A minibinder against D-aminoacyl-tRNA deacylase

The surface we are looking at is the edge of a β-sheet, with helices and loops to either side, on D-aminoacyl-tRNA deacylase from Ruegeria pomeroyi. A 66-residue minibinder lays its first strand along that edge and rests its second helix beside it. Every structure and outcome here is computed, and none has been measured.

The target sequence: MRALIQRVSHASVTVDGVVVGQTGPGLLVLVCAMAGDGEAQADQLAAKIARLRIFKDEAGKMNRSVLDIGGAALVVSQFTLAADTRSGNRPGFSSAAPPAEGERIYEYFAAQLAAQGVPVETGRFGADMKVELLNDGPVTIWMDI

The starting binder: GIQILIIVFPNADKKKAEKKFAGIDAKVEVEKDGDDVIVTVETEDAELIARLILKLMSGELHPDNN

In silico complex, binder last:
Amino acid sequence: MRALIQRVSHASVTVDGVVVGQTGPGLLVLVCAMAGDGEAQADQLAAKIARLRIFKDEAGKMNRSVLDIGGAALVVSQFTLAADTRSGNRPGFSSAAPPAEGERIYEYFAAQLAAQGVPVETGRFGADMKVELLNDGPVTIWMDI
Amino acid sequence: GIQILIIVFPNADKKKAEKKFAGIDAKVEVEKDGDDVIVTVETEDAELIARLILKLMSGELHPDNN
């Protein structure tokens, strides 16, 4: 299960001119379920995201997690995280989970991140999403569980 | 300005990760946190960050890959 995470001061997702999900200070989590991913990968990813120390403490050091700062997360499905451009072929996404399983694991992951104590809002799986964010840093995180 | 890329490698070897990230023209820190290896890349070069993400998506930078 892959995640590209950005430390944000705010983020939002708009579908058909309507905001469907947003966050204040915290995380934008772009996520893709890979073929063969199950609840174990989602559990591990949620736990690692909740505890990763990427927020500044009083001394200006990254010693705080999103939980420590009382931050929130916006979780967005991103199929293109499964892209493979090394083959010399047109980029394929065959390593991503099938859409129905991908949606199930995505929803399960979002629920597990919320169960860690992080307030979670989501985009809309499979929709044409407009994503707005301010990366606070920039700080970008890659996880492939 | 300064950009930070953080990479979490579960169940990885610290020394293999140090070798994999050797020769990158940036400030690189490799730390073990439990069973995880955390690589922090700090640079003003946004193009380097983009290239590293593409290599991560291909698996090229994974410590266990040759």

At the outset, binder I4, I6 and V8 form backbone hydrogen bonds with target P138, T140 and W142, extending the sheet. Binder L56 and M57, on the second helix, lie against target W142, and binder D36 makes a salt bridge with target K48. Each design is made from the best one so far, which we call the parent, and every mutation is in the binder.

Design 1. We begin with V8I, L54Q and L61M. Binder V8 pairs with target W142 and touches M143, while L54, in the second helix, and L61, in a loop, have no lasting contact. The result is a better predicted binder, and it becomes the parent. I8 keeps the valine's contacts and Q54 gains a hydrogen bond to target T85, although binder I6 loses touch with target I54. The new polar contact may explain the gain, but the mutations are not tested separately.

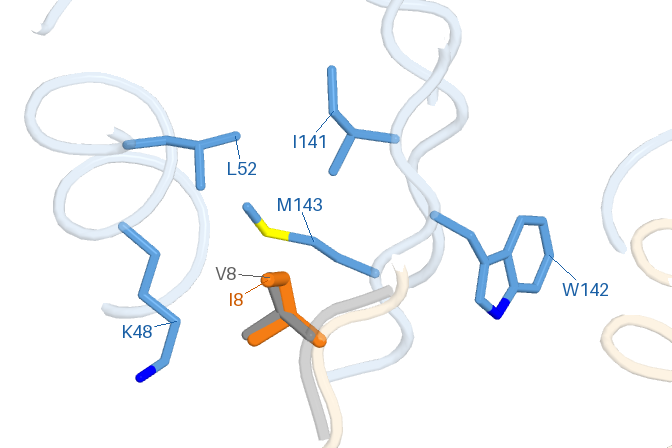
V8I beside target W142 and M143, with the old side chain gray, the new one orange and target residues blue. Here and below, any dashes link polar atoms that lie close in one sampled model; the text follows the consensus of the predictions, so the two can differ.

Design 2. Next come three tyrosines: Q3Y, P10Y and E60Y. At opposite ends of the first strand, Q3 rests on target P138 and P10 on target I145, while loop residue E60 grazes target R86. Predicted affinity is far lower. Y3 stays on P138, Y10 meets target K48 in place of I145, and Y60 lies against R86. These contacts hardly explain so large a fall, though losing proline's rigidity may contribute.

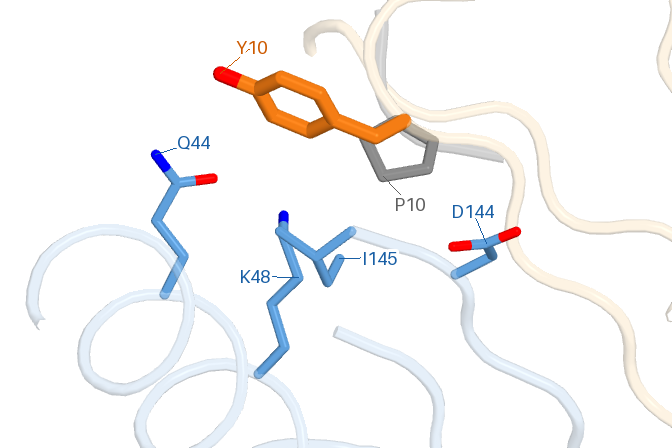
P10Y with target K48, D144 and I145.

Design 3. Here we have Q3M, I7W and S58W. In the parent, Q3 touches target P138, I7 brushes target W142, and S58, in the second helix, sits against target R86. The modelled interface deteriorates severely. The binder can no longer be placed reliably, so we have no new contacts to read. Perhaps the tryptophans are too bulky for the region where strand and helix meet the target.

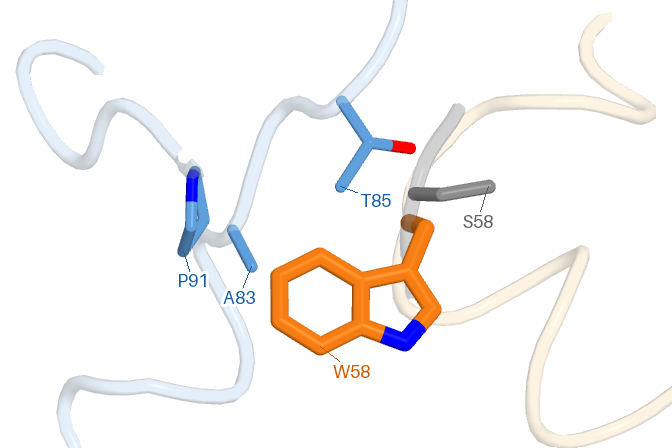
S58W near target A83, T85 and P91, with the old binder laid onto the new pose.

Design 4. Now consider I8V, Q54E and M57I. I8 contacts target W142 and M143, and Q54 hydrogen-bonds to target T85. M57 lies on target L81 and W142 and has a backbone hydrogen bond to target R2. Computed binding is about the same, so the parent stays. V8 adds target L52, I57 adds target A83, and E54 remains bonded to T85. Binder I6, I7 and P10 also gain contacts, which shows that touching more of the target need not improve the prediction.

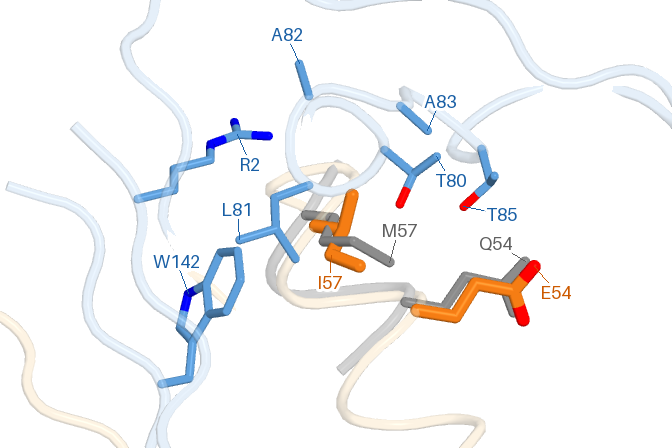
M57I and Q54E among target R2, L81, A83, T85 and W142.

Design 5. This design combines I8W, L56Y and M57T. All three original residues contact target W142, I8 through the backbone and the other two by packing from the helix. The combination is computed to be strongly unfavorable. No dependable binding arrangement emerges. Tryptophan may crowd the strand pairing while the helix mutations disturb the cover over W142, but we cannot separate these effects.

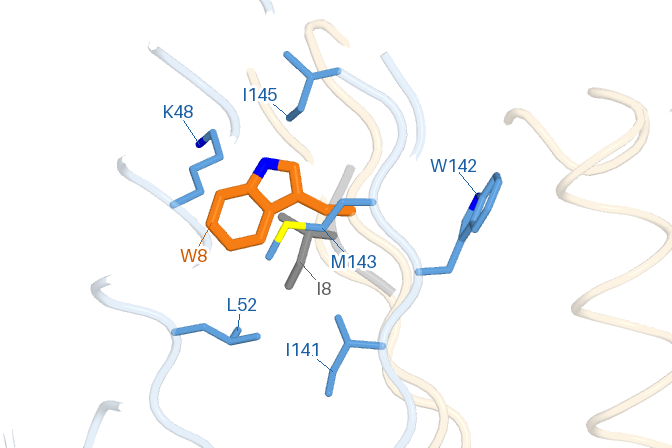
I8W with target K48, L52, W142 and M143.

Design 6. The mutations are I4T, I8V and Q54E. I4 pairs with the backbone of target P138 and T140 and touches V139; I8 lies along target W142 and M143; Q54 bonds to target T85. Predicted affinity is essentially unchanged, and we keep the parent. All those contacts survive, and V8 again reaches target L52. Threonine is β-branched like isoleucine and suits a strand, which may be why it is tolerated.

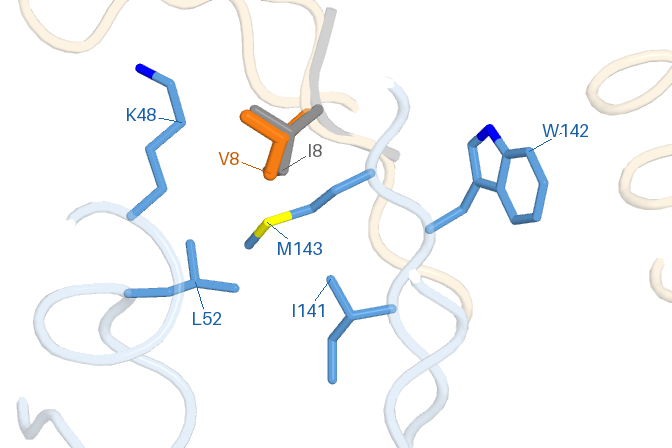
I8V beside target L52, W142 and M143.

Design 7. We now take I4T and I8V with M57K. I4 and I8 pair with the target's edge strand, and M57 contacts target R2, L81 and W142. Computed binding goes up, and all three mutations are carried forward. T4 and K57 keep their predecessors' contacts, V8 adds target L52, and binder P10 regains target K48. Since design 6 shares both strand mutations and gains nothing, lysine is the likeliest contributor. Its long carbon chain can pack much as methionine does while leaving its charged tip in water, though the contacts do not reveal why that should be better.

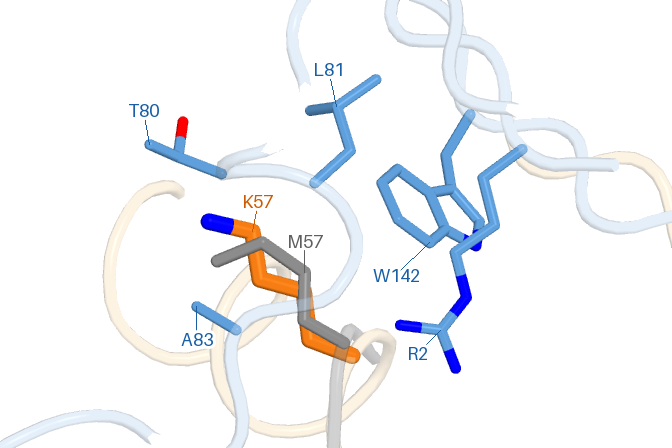
M57K with target R2, L81 and W142.

Design 8. Into this parent go Q3H, Q54E and M61L. Q3 sits on target P138, Q54 now only skims target T85, and M61 has no persistent partner. The modelled interface is about as good as before, and the parent stands. H3 keeps P138, E54 hydrogen-bonds to T85, L61 remains free, and binder P10 loses target K48. A bond to T85 is apparently no guarantee of improvement, which tempers our reading of design 1.

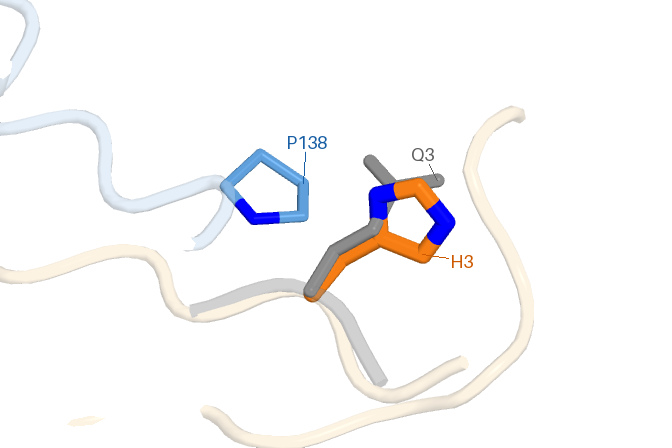
Q3H next to target P138.

Design 9. Here Q3H comes with K16R, in the first helix, and D45S, in a loop. Of the original residues, only Q3 steadily touches the target, at P138. Computed binding holds level, so nothing is carried forward. H3 rests on P138, and R16 and S45 stay clear of the interface. Histidine seems an adequate substitute for glutamine at this end of the strand.

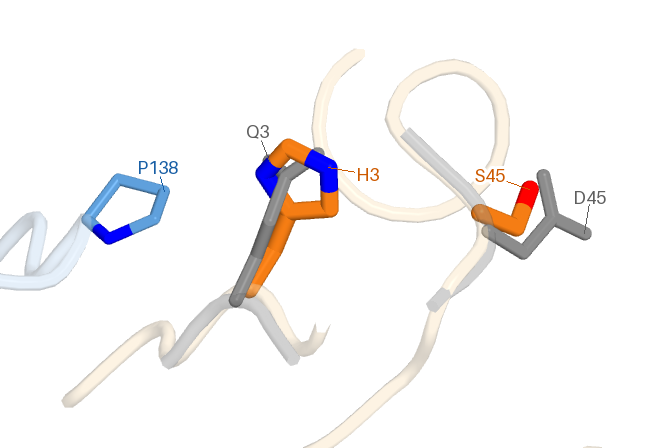
Q3H and D45S, with target P138.

Design 10. The next set is P10I, D13S and K57I. P10 lies against target K48 and I145, loop residue D13 has no regular contact, and K57 meets target R2, L81 and W142. This is a far poorer predicted binder. I10 keeps the proline's partners, while I57 exchanges L81 for target A83. Binder I53 picks up target L4, and binder V8 loses target L52. Isoleucine at 57 is tolerated in design 4, so the fall may reflect giving up lysine's apparent advantage together with proline's constraint on the backbone.

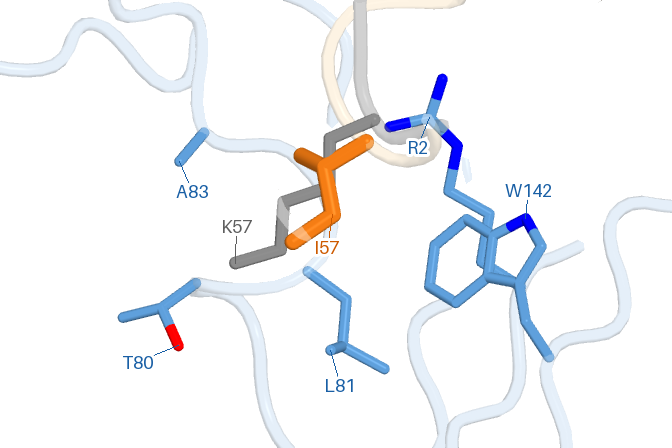
K57I among target R2, L81, A83 and W142.

Design 11. We turn to I6H, V8A and K57Q. I6 pairs with target T140 and W142 and nestles among target I54, M62 and I141. V8 touches target L52 and M143, and K57 lies over target L81 and W142. Computed binding drops sharply. The binder's position becomes uncertain, plausibly because a polar histidine and a small alanine fill this hydrophobic stretch poorly. The part played by Q57 is unclear.

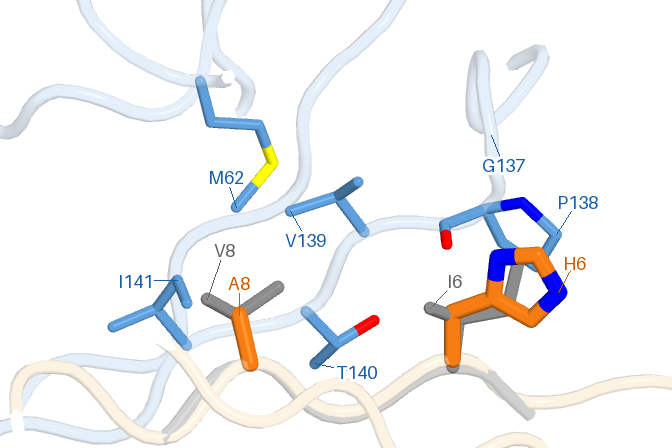
I6H and V8A with target M62, V139, T140 and I141, the old binder laid onto the new pose.

Design 12. Now we try T4R, V8I and S58K. The T4 side chain touches target V139, V8 touches target L52 and M143, and S58 touches target R86. Predicted affinity is lower. R4 preserves the strand pairing and K58 adds a backbone hydrogen bond to R86, but I8 loses L52, and binder P10 leaves target K48 and I145. Isoleucine at 8 is acceptable in design 1, so it is unlikely to be the whole cause. Placing a positive charge beside R86 may also carry a cost.

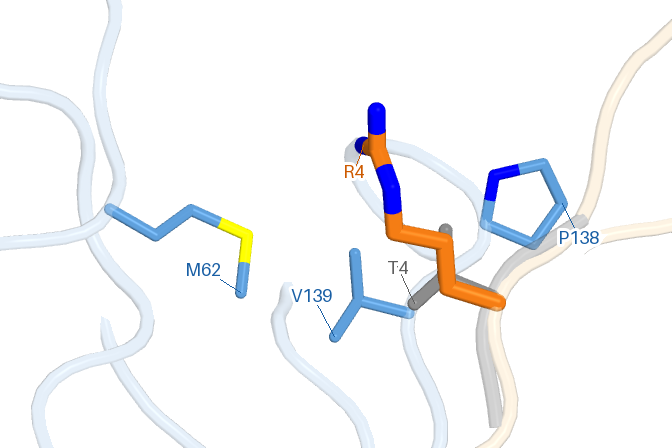
T4R near target M62, P138 and V139.

Design 13. This one carries T4V, I6F and D36Y. T4 pairs with target P138 and T140, I6 sits among target I54, M62 and I141, and D36, on the third strand, forms the salt bridge with target K48. Together they are computed to be highly unfavorable. The model offers no trustworthy placement of the binder. Phenylalanine may be too large for the space at position 6, and tyrosine cannot supply the charge that pairs with K48.

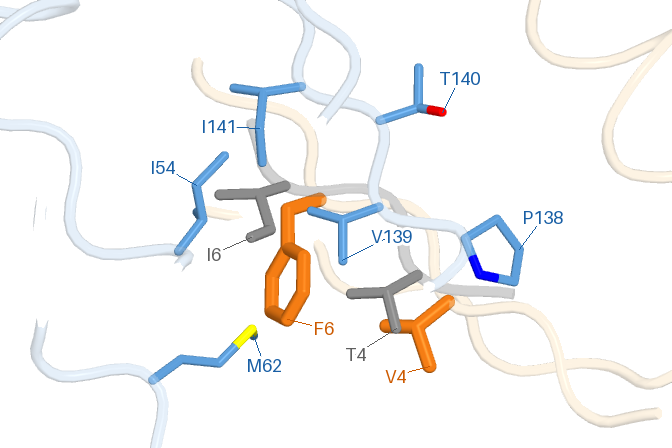
I6F and T4V with target I54, M62, V139 and I141.

Design 14. Consider Q3H, D45N and K57M. Q3 touches target P138, D45 has no settled contact, and K57 meets target R2, L81 and W142. The modelled interface deteriorates. H3 and M57 keep the same partners and N45 gains none, while binder Q54 settles against target T85 and binder P10 loses target K48. Because Q3H and another mutation at 45 make little difference in design 9, this again suggests that lysine is preferred to methionine at 57.

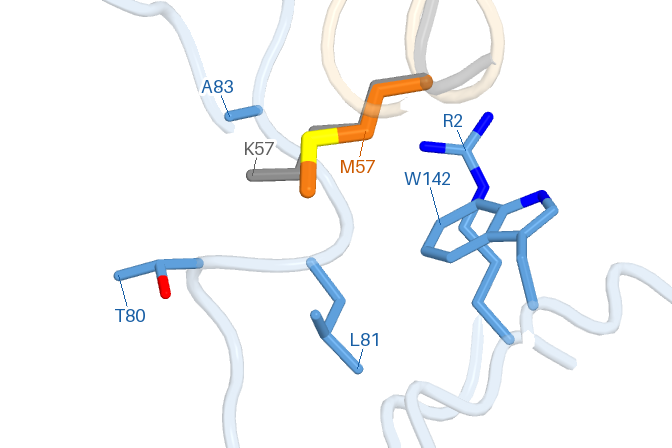
K57M beside target R2, L81 and W142.

Design 15. Here the mutations are K15A, in the first helix, and A46P and A50E, in the second. None of the original residues is in steady contact with the target. Predicted affinity is slightly higher, and this becomes the parent. The new residues also stay off the target, so contacts do not explain the gain. A subtle effect on the binder's own fold or charge is possible.

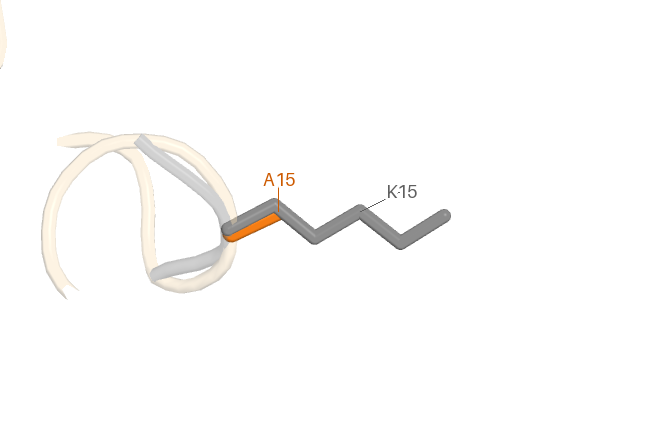
K15A, with no target residue close enough to be drawn.

Design 16. We come to I6E, V8Q and K57L. I6 and V8 together cover target L52, I54, M62, I141 and M143, while K57 rests on target L81 and W142. The outcome is a much poorer predicted binder. It has no well-defined position on the target. A likely reason is the cost of taking a charged glutamate and a polar glutamine out of water and setting them against nonpolar side chains.

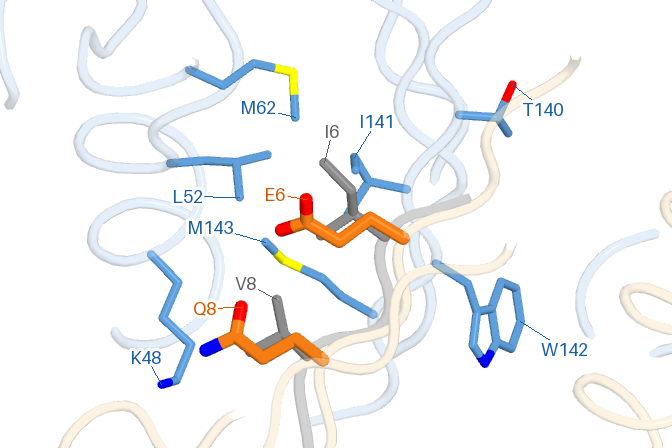
I6E and V8Q with target L52, M62, I141 and M143.

The best overall is design 15, a far better predicted binder than the start, with a confidently modelled interface. It carries I4T, K15A, A46P, A50E, L54Q, M57K and L61M, and position 8 is back to valine.

Its sequence: GIQTLIIVFPNADKAKAEKKFAGIDAKVEVEKDGDDVIVTVETEDPELIERLIQKLKSGEMHPDNN

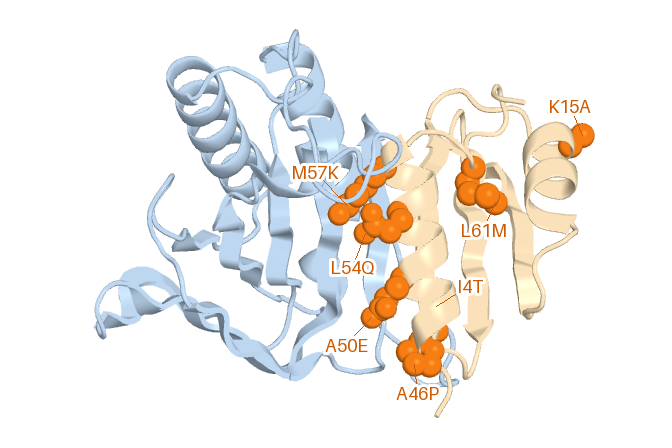
The whole final complex, with the target pale blue, the binder pale orange and side chains that differ from the start as orange spheres.

So what does this target want from a binder? The predictions favor a strand whose positions 4, 6 and 8 pair with the backbone of target P138, T140 and W142, using compact, β-branched residues. Position 4 accepts threonine or isoleucine. Position 6 does best with isoleucine against target I54, M62 and I141. Position 8 takes valine or isoleucine, with valine also reaching target L52. The best models retain binder P10 against target K48 and I145, and binder D36 as the charged partner of K48.

On the second helix, the predictions favor leucine at 56 and probably lysine at 57 over target W142, with a small serine at 58 beside target R86. They disfavor designs that put polar or charged residues at 6 and 8, replace the proline at 10, or bring large aromatic side chains into the strand and helix contacts. Each of those warnings comes from mutations made in groups, so the pattern is firmer than the case against any single residue.